# Designing a minibinder against a secondary thiamine-phosphate synthase enzyme

The binder covers a surface of this bacterial enzyme made of exposed β-strands, a neighbouring helix and the loops around them. Hydrophobic side chains and backbone edges lie there among charged residues.

The target sequence: MIALVNAMHITASVFINDDESGLHHDYDVWLEKLAPHEPVSQYRHNVGEDNADAHMKRQIMGREVVVAITDGRLDFGTWERIFYGEFDGRRKKRVLVKIIGE

The starting design, an 88-residue minibinder: DEEEEASDLGMSMIAIGISVDPEKDTITLDLEERYSRKGIKREANLVVNRKDPEEAEEAAAKIKGVKATASKTGNAITLEIELEDLSQ

Modelled complex:
């Protein structure tokens, strides 16, 4: 079996990394450095919107992961966990989990 | 005065746990908040029979801000998550 996990919105992501709180903080700081939210007007997308940075952050962190399922468990490498990342937060968003195979 | 941290500008992270029981035809999905600059925690546990869409929808309906749709073949489940839900 294979698990597919998709972020079904252009401003959210699904990615795999380490489940360590310092690193989670560091992602936030790093992404804000790369794609600052302010000033909102720096982005051409932000005519009538204010979320261009969320699009950039999603593009960096990715849309989906695919993980093998072995003996009923996700077959992770060491320290791997699946995360949903939210960068805009103002709309209902879907995550698709699809199990494929037997 | 742009020195004030805008907690709304940071990201939120939710860990997604998945397990499959092929003998019971169940999928277990766990949602656990890992990071939010607002301090908002989001946790949920969902156990569904992957061949019973009505049960899956009913199970998810017990969790505020979560909606699930499962296929009869057990090969898909969709979660819809509201991250701005500040109430139970």

All structures and effects described here are model predictions, and none has been tested experimentally. Each step makes one substitution in the working design, the best design up to that point.

## The entrance to strand 5

We begin with binder Asn75 to Gln, and the prediction is that it binds the target worse. Asn75, in the loop before binder strand 5, makes a backbone hydrogen bond with target Ile99. Glutamine loses that bond and only grazes target Lys98 and Ile99. Even a small side-chain extension can apparently disturb backbone pairing.

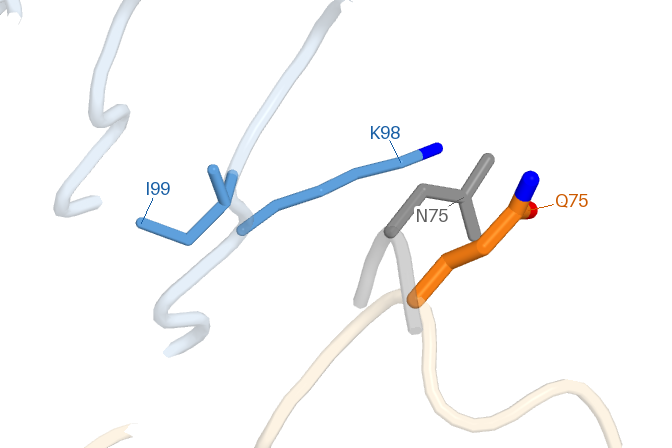
Binder Asn75 to Gln near target Lys98 and Ile99, with the old side chain gray, the new one orange and target residues blue. These views use one predicted model apiece and draw its polar contacts as dashes; the text goes by what most predictions agree on, which may be fewer bonds.

## The face beside the target helix

Binder Met13 to Phe is predicted to leave the design better able to bind. From strand 1, methionine lies against target Phe15, His24, Tyr27 and Phe83. Phenylalanine gives up Phe83 but keeps the others, and a rigid ring plausibly suits these aromatic neighbours better than a flexible chain. Phe13 enters the working design.

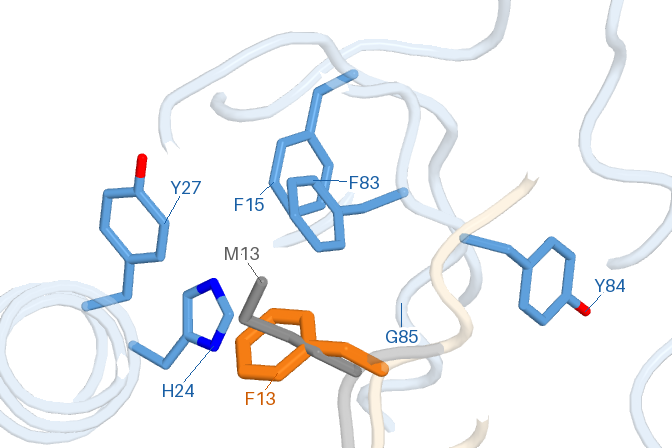
Binder Met13 to Phe among target Phe15, His24, Tyr27 and Phe83.

By the model's reckoning, binder Arg34 to Lys gives a weaker binder than the working design. Arg34, on strand 2, forms a salt bridge with target Asp19 while sitting near the like charge of target Arg81. Lysine keeps the bridge and adds packing against target Asp19, His24 and Phe83, but the binder shifts position. The local contacts alone do not explain the loss.

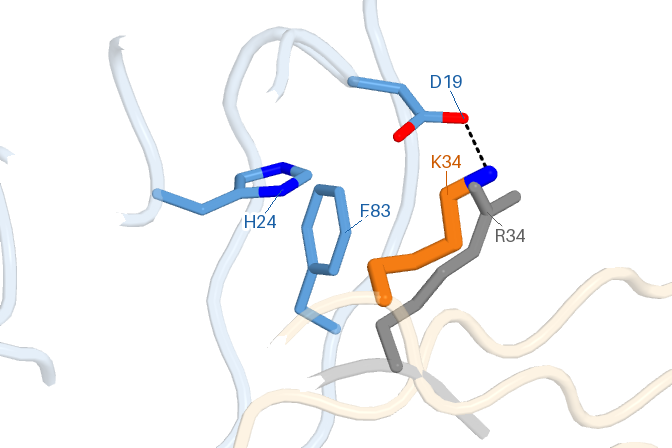
Binder Arg34 to Lys beside target Asp19, His24 and Phe83.

Binder Met11 to Leu is expected to impair binding severely. From the loop before strand 1, methionine reaches target Tyr27, Asp28, Leu31 and Phe87. Leucine retains only Asp28 and Phe87, and the pose moves. Both residues are hydrophobic, so the likely difference is shape: branched leucine lacks methionine's reach along the helix.

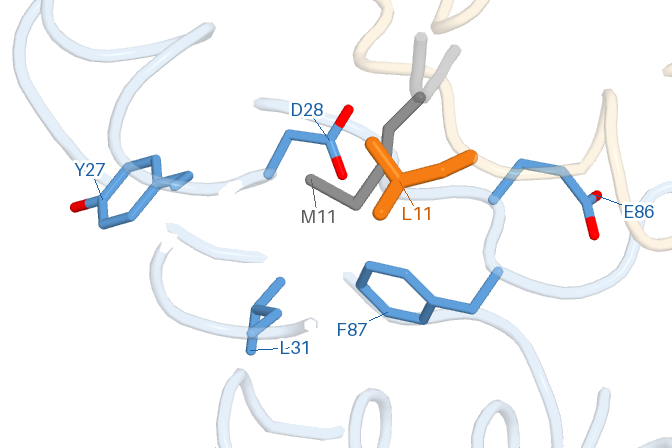
Binder Met11 to Leu near target Tyr27, Asp28, Leu31 and Phe87.

## The target's C-terminal strand

The calculation places binder Arg50 to Lys about level with the working design. This loop arginine donates a hydrogen bond to the backbone of target Gly101, whereas lysine finds no lasting partner. That peripheral bond seems to contribute little. With no gain, Arg50 stays.

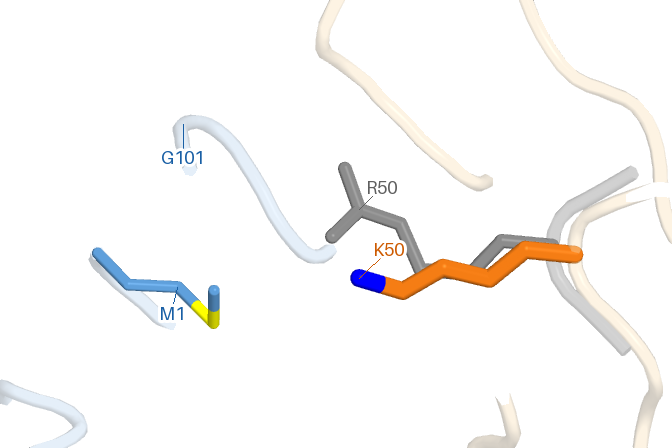
Binder Arg50 to Lys near target Met1 and Gly101.

With Glu80 to Asp on the binder, predicted binding is essentially flat. Both acids reach from strand 5 to form a salt bridge with target Arg94, whose long side chain can presumably accommodate a shorter partner. Glu80 is retained.

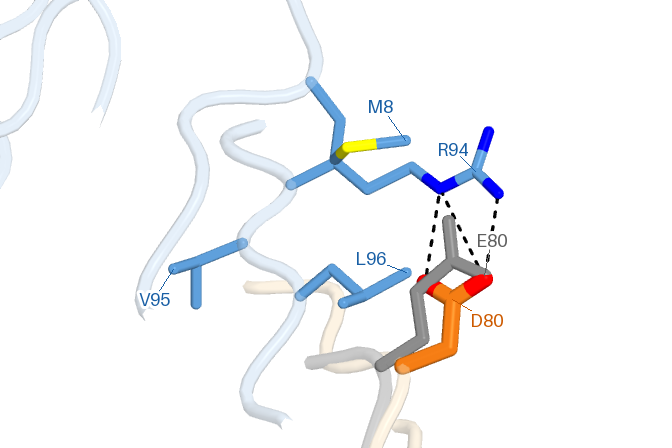
Binder Glu80 to Asp beside target Arg94, Val95 and Leu96.

## The aromatic patch

Next comes binder Phe13 to Tyr, which is modelled to bind far worse. Tyrosine keeps the ring contacts with target Phe15, His24 and Tyr27, adds Gly85, and hydrogen-bonds to Asp28. However, the whole binder shifts. One reading is that the hydroxyl can be accommodated only at the expense of the wider fit, so an extra hydrogen bond need not be a gain.

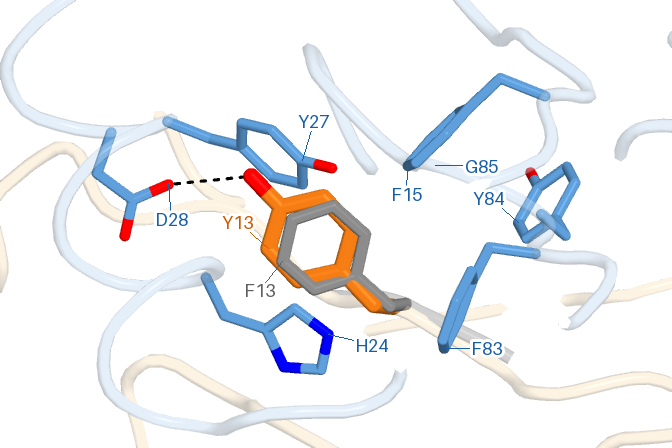
Binder Phe13 to Tyr among target Phe15, His24, Tyr27, Asp28 and Gly85.

## Strand 5 and the following loop

Binder Glu80 to Ala is thought to leave the design about as able to bind as before. The salt bridge with target Arg94 disappears, and alanine merely brushes target Val95. Together with the aspartate result, this suggests the bridge is dispensable, although new polar contacts from binder Asp85 and Ser87 may compensate. The working design is unchanged.

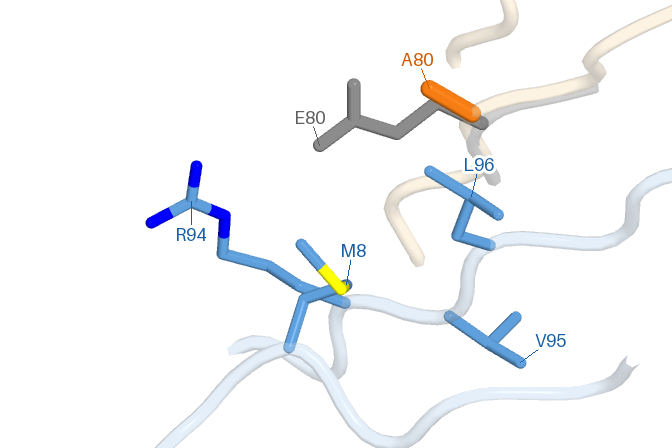
Binder Glu80 to Ala beside target Arg94, Val95 and Leu96.

In the model, binder Leu83 to Tyr makes a much weaker binder. Leu83, just past strand 5, has a backbone hydrogen bond with target Lys93. Tyrosine instead rests against target Glu86 and Gly89 in a shifted pose, and distant binder Val20 loses its backbone bond with target Gly72. The ring is probably too bulky for the original arrangement.

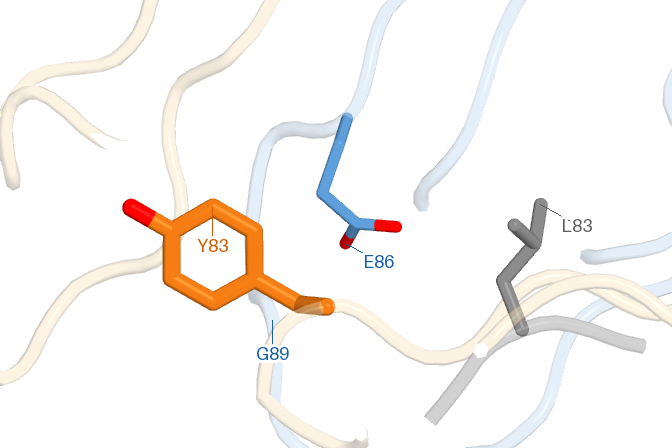
Binder Leu83 to Tyr near target Glu86 and Gly89, with the old binder laid onto the new pose.

Binder Asp85 to Glu probably impairs binding, the prediction indicates. The loop aspartate lies against target Arg90, while glutamate holds no consistent contact. The charge is identical, so the added length and flexibility may be responsible.

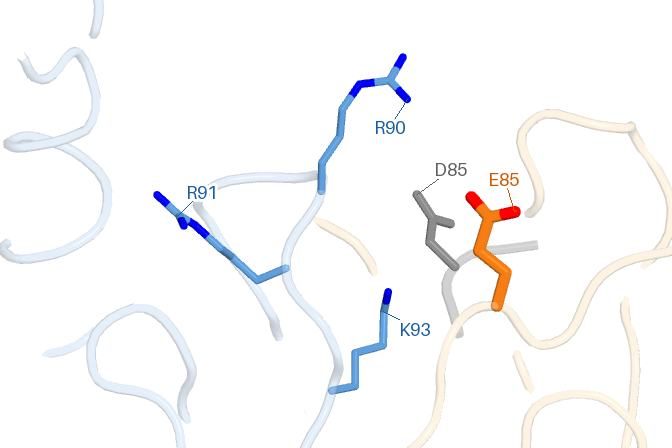
Binder Asp85 to Glu near target Arg90, Arg91 and Lys93.

## Around target His24 and Asp28

Computed binding for binder Ser36 to Val falls far below that of the working design. Serine, on strand 2, touches target His24 and hydrogen-bonds to target Asp28. Valine has no hydroxyl to offer, loses both contacts, and leaves the binder in a different pose. A branched, nonpolar group appears ill suited to this polar spot.

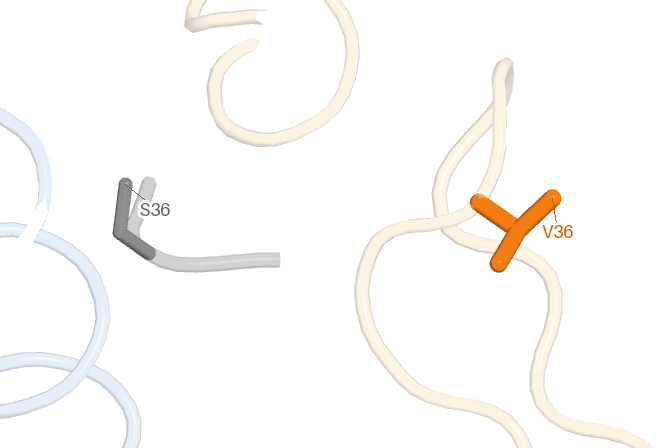
Binder Ser36 to Val, with the old binder laid onto the new pose and no target residue close enough to draw.

For Phe13 to Trp on the binder, predicted binding is down. Tryptophan keeps target Phe15, His24 and Tyr27 and also reaches Phe83, while binder Ser36 loses its contact with His24. The results for methionine, tyrosine and tryptophan together suggest a site that rewards a ring of phenylalanine's size, with nothing added.

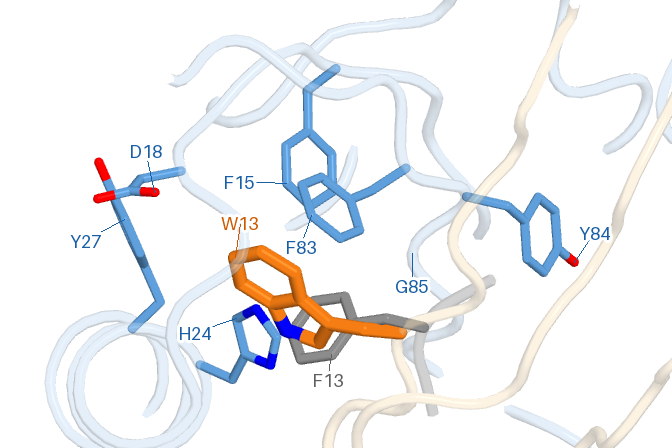
Binder Phe13 to Trp among target Phe15, His24, Tyr27 and Phe83.

## Along the paired strands

Now consider binder Ile81 to Asp: it is predicted to bind much worse. Isoleucine, on strand 5, both packs against target Val95 and pairs with its backbone. Aspartate pairs with target Lys93 instead, touches Tyr84, and ends up near the like charge of Glu86 as the pose shifts. Replacing a hydrophobic, strand-favoring residue with an acid likely unsettles both packing and strand alignment.

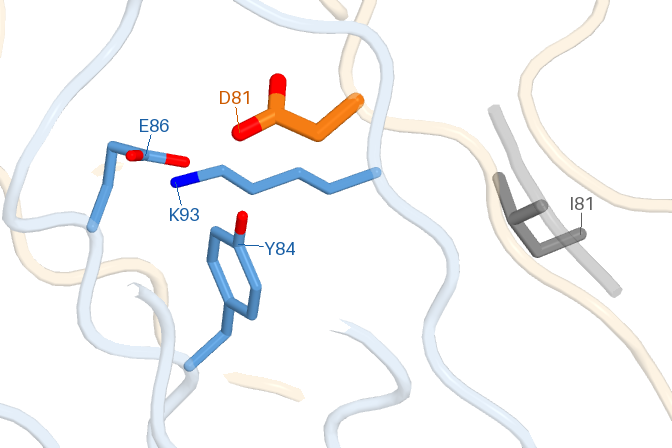
Binder Ile81 to Asp near target Tyr84, Glu86 and Lys93, with the old binder laid onto the new pose.

Binder Ala15 to Lys is expected to make the design better able to bind. Alanine, on strand 1, touches only target Phe83. Lysine keeps that contact, extends along target Arg81 and Asp19, and forms a salt bridge with Asp19. Its hydrocarbon stem and charged tip seem well matched to an aromatic surface with an acid beyond it.

The binder's N-terminal loop also gains contacts with target Gly89, Arg90 and Arg91, which may contribute. Lys15 joins Phe13 in the working design.

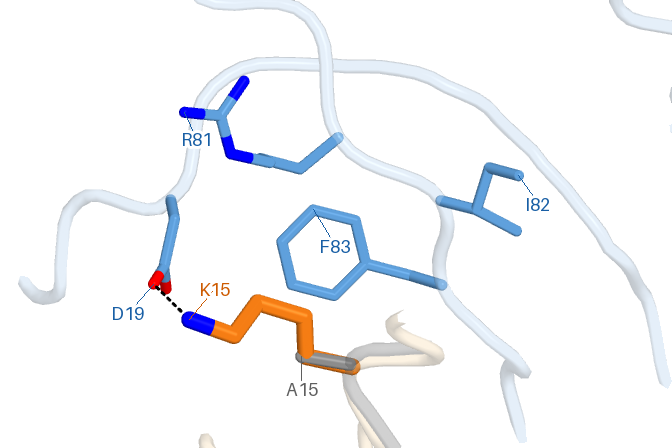
Binder Ala15 to Lys beside target Asp19, Arg81, Ile82 and Phe83.

With Lys15 present, the model judges binder Arg34 to Lys weaker than the working design. Arginine now bridges to target Asp19 and lies against His24 and Phe83. Lysine keeps Asp19 and His24 but loses Phe83, and the binder's new N-terminal contacts go as well. Lysine falls short in both backgrounds despite keeping the salt bridge, which suggests that arginine's broad, flat tip matters beyond its charge.

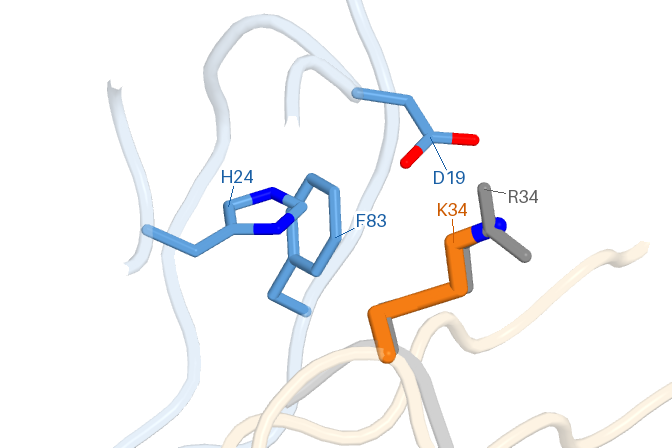
Binder Arg34 to Lys beside target Asp19, His24 and Phe83, in the design carrying Lys15.

Binder Ile77 to Ala is predicted to impair binding greatly. Ile77, on strand 5, pairs through its backbone with target Ile99, whereas alanine pairs with Val97, two residues away. Isoleucine's β-branched side chain may help hold the strand in this alignment, even though its contact with the target is through the backbone.

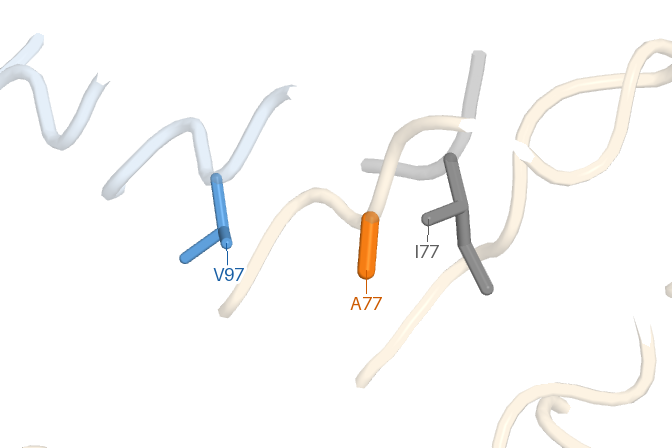
Binder Ile77 to Ala beside target Val97, with the old binder laid onto the new pose.

## The helix surface

The prediction puts binder Tyr35 to Phe below the working design. Tyrosine, on strand 2, lies against target His24, His25 and Asp28 and hydrogen-bonds to Asp28. Phenylalanine loses that bond and the His25 contact. The hydroxyl thus appears useful here, in contrast to binder position 13, where the same target partner comes with a shifted pose.

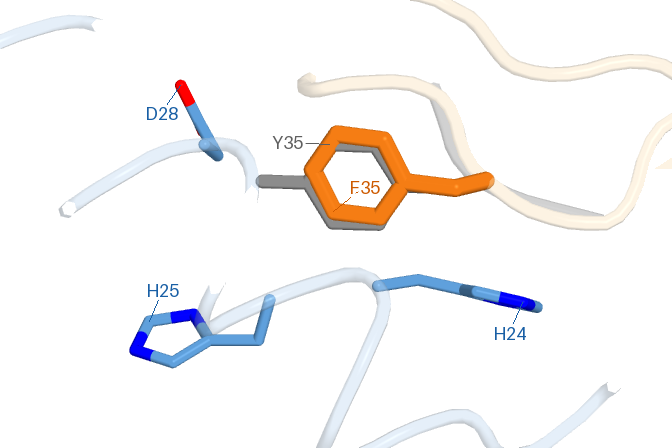
Binder Tyr35 to Phe beside target His24, His25 and Asp28.

## What this target wants

The best design carries Met13 to Phe and Ala15 to Lys. It is predicted to bind far better than the starting design, and its interface is modelled with confidence.

The final sequence: DEEEEASDLGMSFIKIGISVDPEKDTITLDLEERYSRKGIKREANLVVNRKDPEEAEEAAAKIKGVKATASKTGNAITLEIELEDLSQ

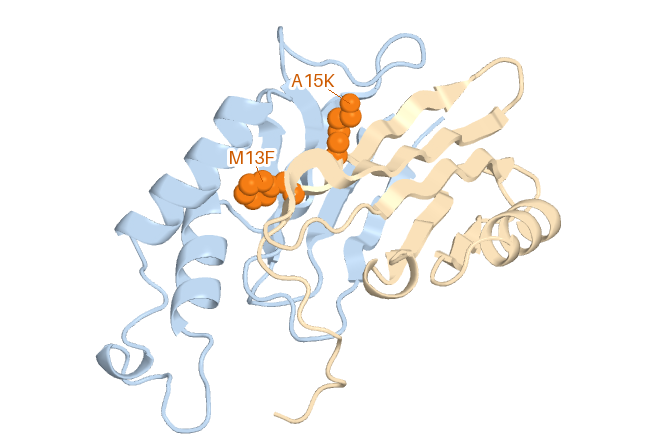
The final complex, with the target pale blue, the binder pale orange and the side chains that differ from the start as orange spheres.

The predictions favor a binder that pairs with the target along two strand edges. Binder Ser12, Ile14 and Ile16 pair with target Glu86, Tyr84 and Ile82, while binder Ile77, Leu79, Ile81 and Leu83 pair with target Ile99, Val97, Val95 and Lys93. This second edge does best with branched hydrophobic residues kept at binder positions 77, 81 and 83, and with asparagine rather than glutamine at 75.

Beside the helix, the predictions favor a long, flexible methionine at binder position 11 and a plain phenyl ring at 13. Lysine at 15 and arginine at 34 combine packing with salt bridges to target Asp19. Tyrosine at 35 supplies a hydroxyl for target Asp28. Serine at 36 and aspartate at 85 are preferred to the alternatives tried, though neither keeps a steady target contact in the final model. Binder positions 50 and 80 appear more tolerant.

The changes to avoid, on these predictions, are enlarging the ring at binder position 13, branching at 11 or 36, trimming 77, placing an acid at 81 and adding a bulky ring at 83. Matching charge or hydrophobicity is often insufficient, because the side chain must also preserve how the whole binder sits on the target.